The target is the addiction module toxin RelE, from the Terrabacteria group.

Target sequence: MPEFQLVPSKRFEDDFRELPKKIQSQVLKALDRIKTDPYHGQKLRGVKIGQYRYRVGDYRIRYDIERLAIYLHVVRHRSEVYRK

Starting nanobody, numbered sequentially along its chain: QLQLVESGGGLVQPGGSLRLSCAASGFTLVLYPMAWVRQPHGKGLEYIATIDINPDNKWYSDSVKGRFTISRDNAKNTLYLQMNSLKPEDTAMYYCAKTKTTGGSLSQILYKGQGTQVTVSS

Co-folded model of the target and the binder:
């Protein structure tokens, strides 16, 4: 049975490391669920990158699915805007 | 540059305890499946414990189940192996490894550290 593989970006890893410890724990459990069924995430319209969104409390994981790879792009607070 | 550095090995009497540490650099350890493997002198590698990205998904070989505990600490980017009730048969070089898959079924090791020696002797 084919297995999906999580492919975290460097940006995702940096985002993850900056999360509060409690949120990090919740994100790890969410990643397990995403790996098991990546299509359960909300598919967003009108975007080319990070077409899937998975809710973790006030945070959002953005990812894409290509064949059996799940590309994790960012994990950000829902209120967050662009930053330099 | 990925690096795994094991420590905490040493000489211990039967029935004793040791805690092994594996410091990771170059990647965020908790985002990847990890394993402890060991190699007794003159023998092949033996997988002894794994932990998945979901830390509730752990696997132990029958030879260590009930005695060893795998864990990790994201803040320190470190993997641990708590070894209790040590036996002479546990004497080996112990390595931490970044692996491709977990869940009680072992798969390809992607990276392995240089190891730390554990010797259990009277």
């Amino acid at each position: 049975m084919p297995e999906f593989q999580l492919v975290p970006s460097k940006r995702f890893e940096d985002d993850f490391r900056e999360l509060p410890k409690k949120i990090q724990s919740q994100v790890l459990k969410a990643l397990d669920r995403i790996k098991t069924d990546p299509y359960h995430g909300q598919k967003l319209r009108g975007v080319k990158i990070g077409q899937y969104r998975y809710r973790v409390g006030d945070y959002r994981i953005r990812y894409d699915i290509e064949r059996l790879a799940i590309y994790l792009h960012v994990v950000r607070h829902r209120s967050e805007v662009y930053r330099k | 540059q990925l690096q795994l550095v094991e420590s905490g090995g040493g000489l211990v009497q039967p029935g004793g305890s040791l805690r092994l540490s594996c410091a990771a650099s170059g990647f965020t350890l908790v985002l990847y499946p990890m394993a402890w493997v060991r190699q007794p002198h003159g023998k092949g590698l033996e997988y002894i414990a794994t932990i998945d990205i979901n830390p509730d998904n752990k696997w132990y070989s029958d030879s260590v189940k009930g005695r060893f505990t795998i864990s990790r600490d994201n803040a320190k980017n470190t993997l641990y192996l708590q070894m209790n009730s040590l036996k002479p048969e546990d004497t080996a070089m112990y390595y931490c490894a970044k692996t491709k898959t977990t869940g009680g079924s072992l798969s390809q090791i992607l990276y392995k550290g240089q190891g730390t020696q554990v010797t259990v002797s009277s």

All structures and changes in binding described here are computed predictions, not measurements.

## Design 1: T102S

What happens when the binder's T102 loses a methyl group? With T102S, computed binding goes up, and this design becomes the baseline. The threonine has no stable contact, whereas the serine hydrogen-bonds to target E3. That bond probably helps, even though binder D52 now sits near the like charge of E3.

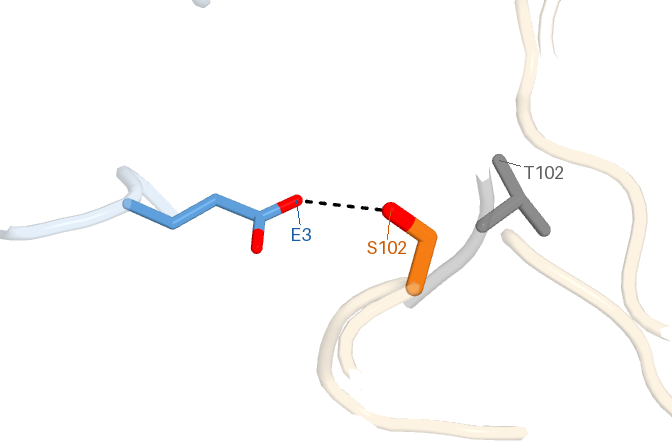
T102S beside target E3, with the old side chain gray, the new one orange and target residues blue. Here and below, any dashes link polar atoms that lie close in one sampled model; some don't hold up in repeat predictions, and the text doesn't count them.

## Design 2: V30Y

How does an aromatic ring fare at binder position 30? The V30Y design is expected to be a much weaker binder and is dropped. Both side chains rest against target F16 and L28, but with tyrosine the pose shifts. Binder T28 loses its backbone hydrogen bond to target E13 and its packing on F16, and binder L31 leaves target F12. The ring seems too bulky, and new contacts with target K29 do not compensate.

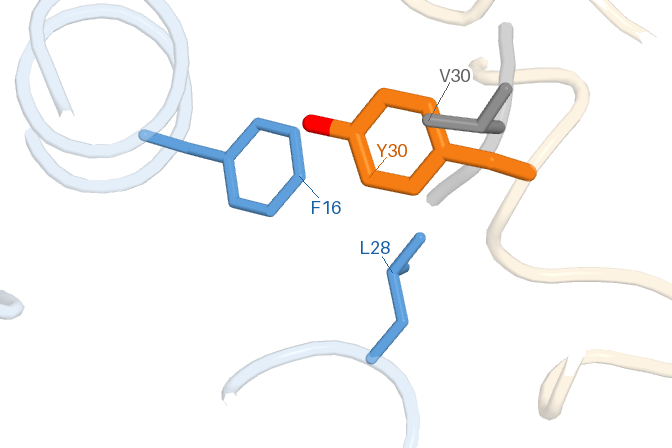
V30Y with target F16 and L28.

## Design 3: Y32N

What follows from trading the binder's Y32 for a small amide? Computed binding goes down with Y32N, so tyrosine stays. It packs against target P8 and E13 and hydrogen-bonds to E13, while asparagine, probably too short, makes no lasting contact. Binder T28 also loses its hydrogen bonds to E13, although binder D56 gains a salt bridge to target K29.

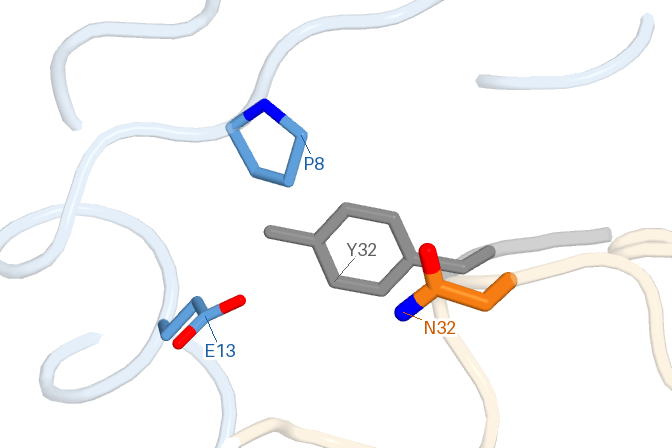
Y32N with target P8 and E13.

## Design 4: Y32L and D52Y

What do Y32L and D52Y do together? They send computed binding far down, and neither is kept. Leucine only grazes target L6, giving up the contacts of binder Y32 with target P8 and E13. At binder position 52, tyrosine removes a negative charge near target E3 and D32, but also a salt bridge to target K35, and holds no contact itself. Either edit could be responsible.

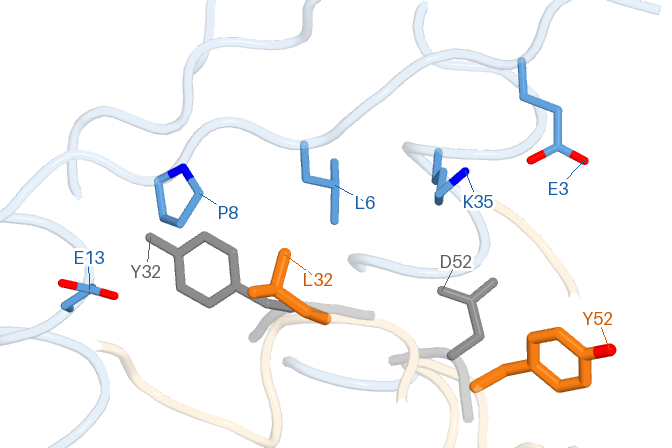
Y32L and D52Y with target E3, L6, P8, E13 and K35.

## Design 5: I53R

How does a long, charged side chain compare with the binder's I53? I53R is expected to give a weaker binder, and the baseline stands. Isoleucine lies against target L6, L31 and D32, while arginine keeps only L6 and forms no salt bridge with D32. The bridge from binder D52 to target K35 also disappears. This partly hydrophobic patch appears to prefer a nonpolar partner.

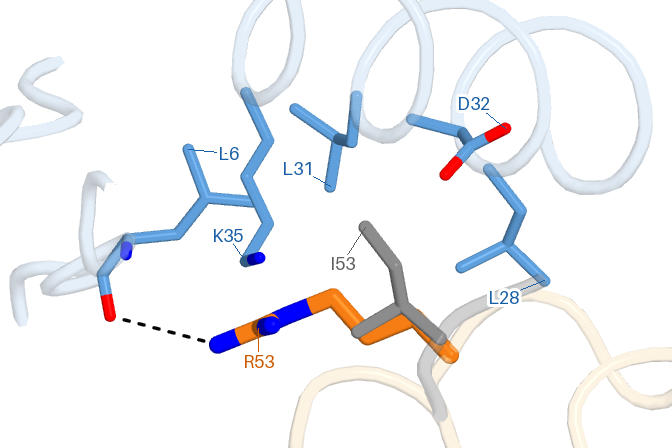
I53R with target L6, L28, L31, D32 and K35.

## Design 6: S105D

What does a negative charge do at binder position 105? S105D leaves computed binding about level and is not adopted. Neither residue engages the target steadily, which likely explains the indifference.

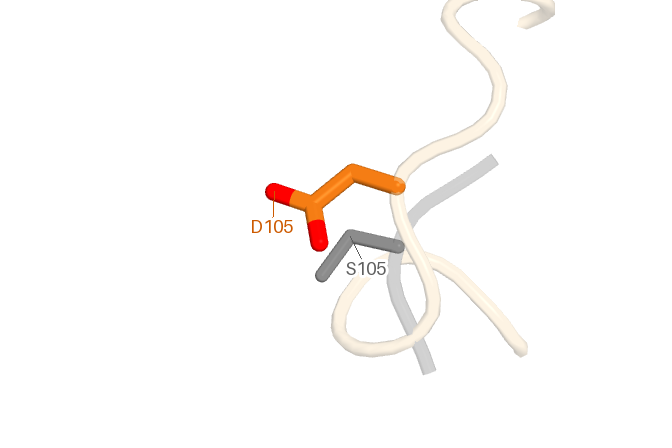
S105D, with no target residue near enough to draw.

## Design 7: L31K

What if the binder's L31 becomes lysine? Computed binding goes down sharply, and L31K is discarded. Leucine nestles among target P8, F12, E13 and F16. The lysine design cannot be placed reliably on the target, so its contacts are unknown, but burying a charge against phenylalanine rings would plausibly be costly.

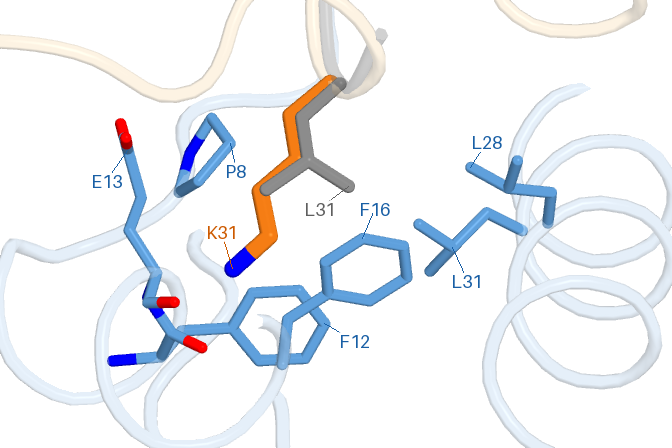
L31K laid onto the baseline's pose, with target P8, F12, E13, F16, L28 and L31.

## Design 8: P55D and L110H

How does the binder respond to P55D with L110H? It is expected to be a stronger binder, and both edits join the baseline. Position 55 has no steady contact before or after, and histidine loses the leucine's faint touch on target Q5. Elsewhere, binder G103 gains a backbone hydrogen bond to target E3, while binder N54 loses its hydrogen bond to target D32. These contacts do not clearly explain the gain, and neither edit can be credited alone.

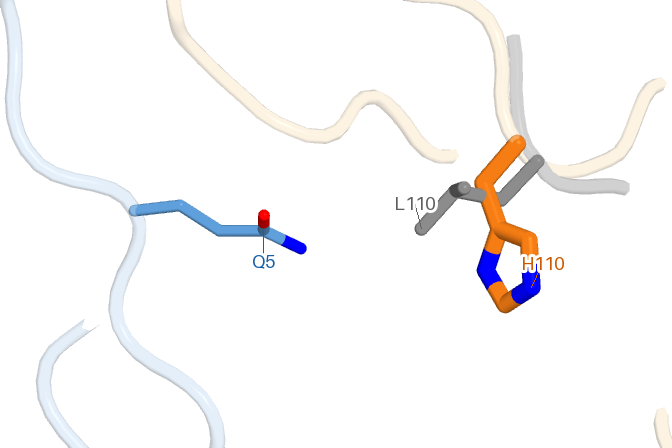
L110H with target Q5.

## Design 9: T28V

What comes of swapping the hydroxyl of binder T28 for a methyl group? Computed binding hardly moves with T28V, so threonine remains. Valine loses the side-chain hydrogen bonds to target E13 and R17 but packs against both, keeping the backbone bond to E13 and the contact with F16. Shape may matter more here than the hydroxyl.

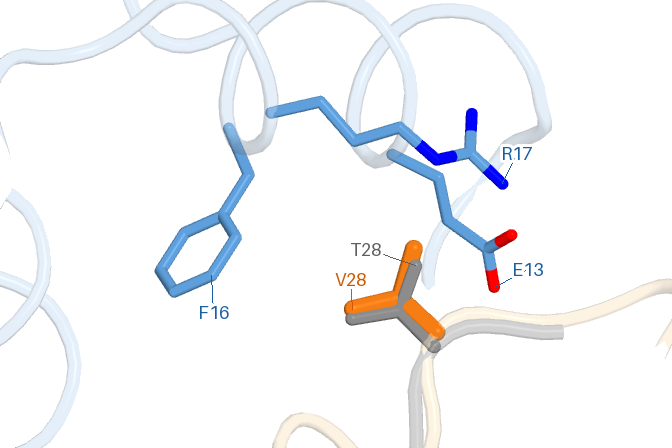
T28V with target E13, F16 and R17.

## Design 10: F27L and G103M

Where does pairing F27L with G103M lead? The design is expected to be a weaker binder and is set aside. Binder F27 brushes target E13 and R17, and leucine brushes only E13. Methionine replaces the glycine's backbone hydrogen bond to target E3 with a glancing contact. These modest changes do not reveal which edit is responsible.

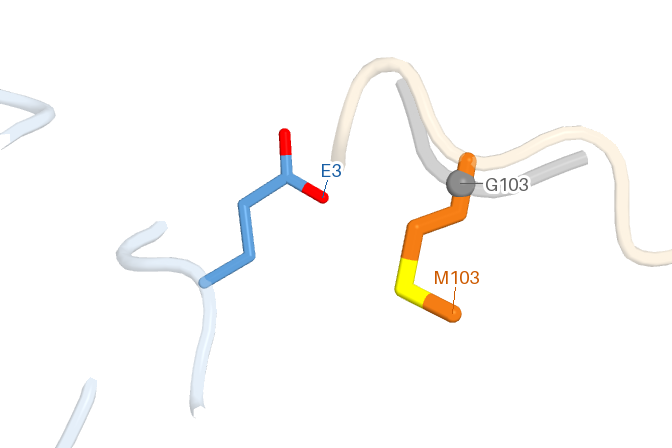
G103M with target E3.

## Design 11: F27E

And if binder F27 alone changes, to glutamate? With F27E, computed binding goes down, leaving the baseline as it is. Light contact with target E13 and R17 gives way to a negative charge near E13, so repulsion is a likely cause. Binder N74 also loses its hydrogen bond to target Q24.

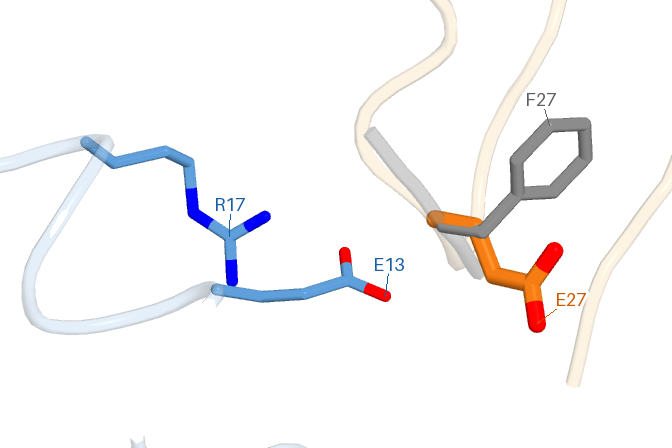
F27E with target E13 and R17.

## Design 12: L106G and Q108N

What is the effect of shortening two binder side chains with L106G and Q108N? Computed binding stays much the same, and neither is carried forward. Both positions lack stable contacts before and after. The backbone bond from binder G103 to target E3 vanishes, which suggests that it contributes little.

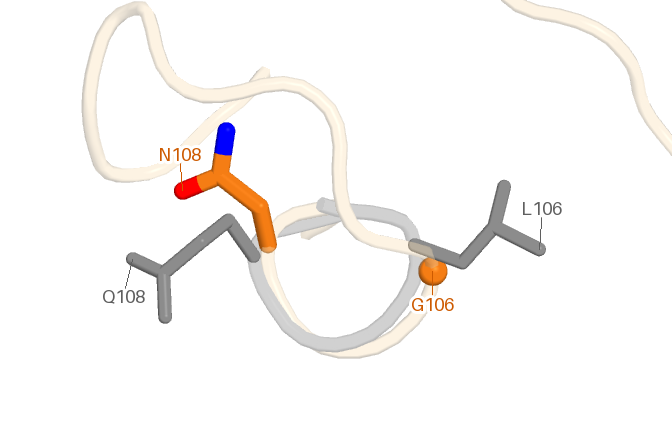
L106G and Q108N, with no target residue close enough to show.

## Design 13: I53S

How does a small polar residue fare at binder position 53? I53S is expected to make a far weaker binder, so isoleucine is retained. Packing against target L31 and D32 is replaced by marginal contact with L6 and K35, and binder D55 ends up near the like charge of target D32. As with arginine, lost nonpolar packing is the probable cost.

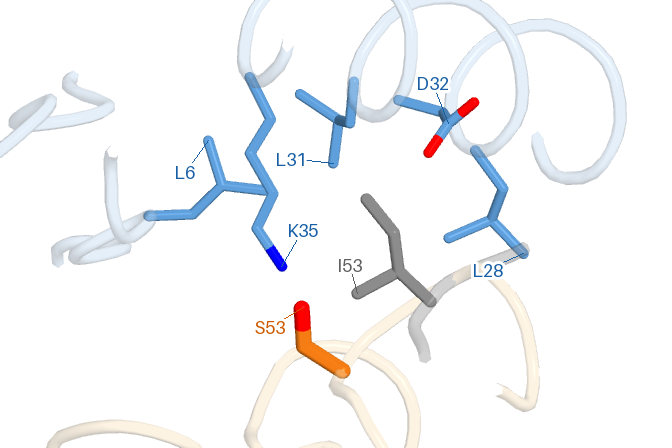
I53S with target L6, L28, L31, D32 and K35.

## Design 14: G103A

What happens when binder G103 gains a methyl group? The G103A design is expected to bind about as well as the baseline, which keeps glycine. Both residues hydrogen-bond to target E3 through the backbone, and there seems to be room for a small side chain.

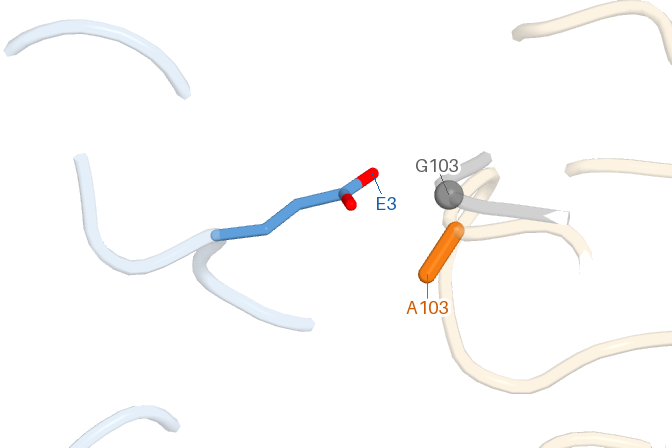
G103A with target E3.

## Design 15: S102T

What if binder position 102 returns to threonine? S102T leaves computed binding essentially unchanged, and serine stays. In this baseline, either residue makes backbone and side-chain hydrogen bonds to target E3, though with threonine the bond from binder G103 is lost. Serine's earlier advantage therefore seems to depend on the surrounding sequence.

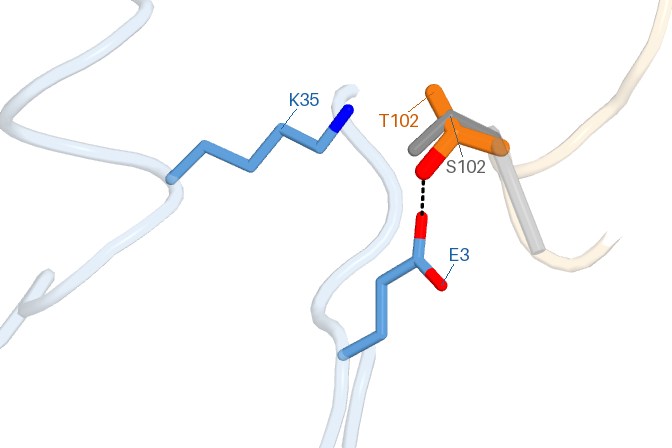
S102T with target E3 and K35.

## Design 16: G104R

How does arginine compare with glycine at binder position 104? Computed binding goes up, and G104R enters the baseline. Neither residue is in steady contact with the target, so the contacts leave this gain unexplained.

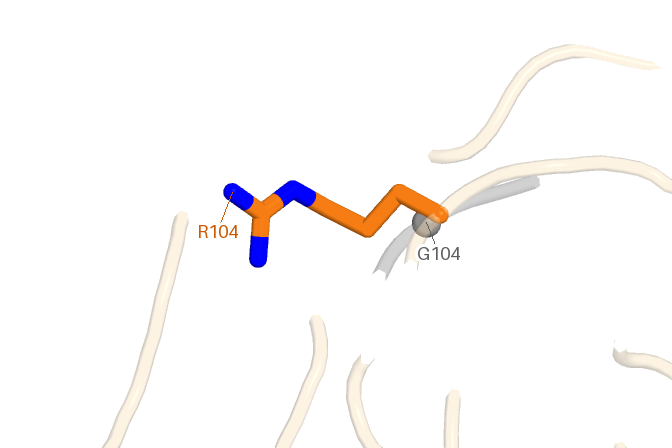
G104R, with no target residue within drawing range.

## Design 17: L31W

What does a larger hydrophobic residue do in place of binder L31? L31W is expected to yield a much weaker binder and is rejected. Tryptophan keeps the contacts with target F12, E13 and F16, adds target P8, L28 and L31, and hydrogen-bonds to E13. However, binder T28 loses its hydrogen bonds to E13 and its packing on F16. The large ring apparently gains its contacts by displacing a neighbor.

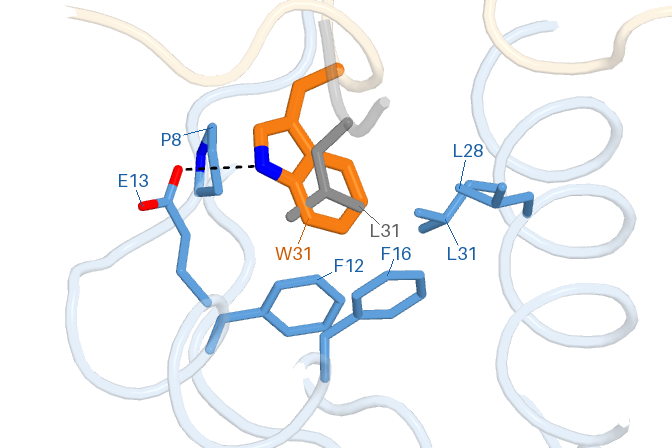
L31W with target P8, F12, E13, F16, L28 and L31.

## Design 18: L31I and I53Y

What results from combining L31I with I53Y? Computed binding goes down steeply, and the baseline holds. Binder I31 keeps the leucine's contacts and adds target P8. Binder Y53 leaves target L31 and D32 for L6 and K35, while binder N57 gains a hydrogen bond to target D32. The lost packing echoes the other edits at position 53, but neither edit is tested alone.

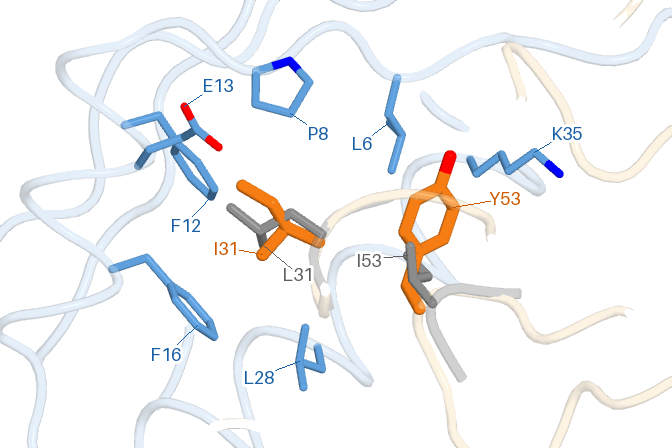
L31I and I53Y with target L6, P8, F12, E13, F16, L28 and K35.

## What the target wants

The best design is design 16, which carries T102S, P55D, L110H and G104R and is expected to be a far stronger binder than the starting nanobody.

Final sequence: QLQLVESGGGLVQPGGSLRLSCAASGFTLVLYPMAWVRQPHGKGLEYIATIDINDDNKWYSDSVKGRFTISRDNAKNTLYLQMNSLKPEDTAMYYCAKTKTSGRSLSQIHYKGQGTQVTVSS

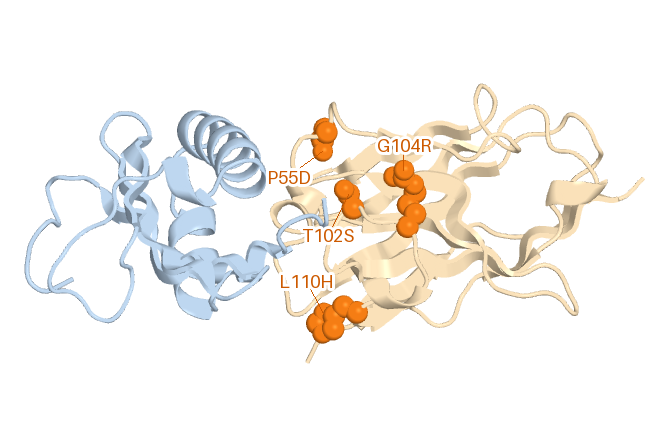
The final complex, with the target pale blue, the binder pale orange and side chains that differ from the start as orange spheres.

The predictions favor moderately sized aliphatic side chains at the heart of the interface: binder V30 against target F16 and L28, binder L31 against target F12, E13 and F16, and binder I53 against target L31 and D32. They also favor tyrosine at binder position 32, which reaches target P8 and hydrogen-bonds to E13.

Around that core, threonine or valine serves at binder position 28, and serine or threonine at 102 can offer a hydroxyl to target E3. Binder D52 forms a salt bridge with target K35, though its worth is never isolated. The retained edits at binder positions 55, 104 and 110 make no steady contacts, so they supply no clear chemical rule.

The predictions disfavor large rings at binder positions 30 and 31, lysine at 31, shorter replacements for Y32, charged or small polar residues at 53, and a negative charge at 27, beside target E13.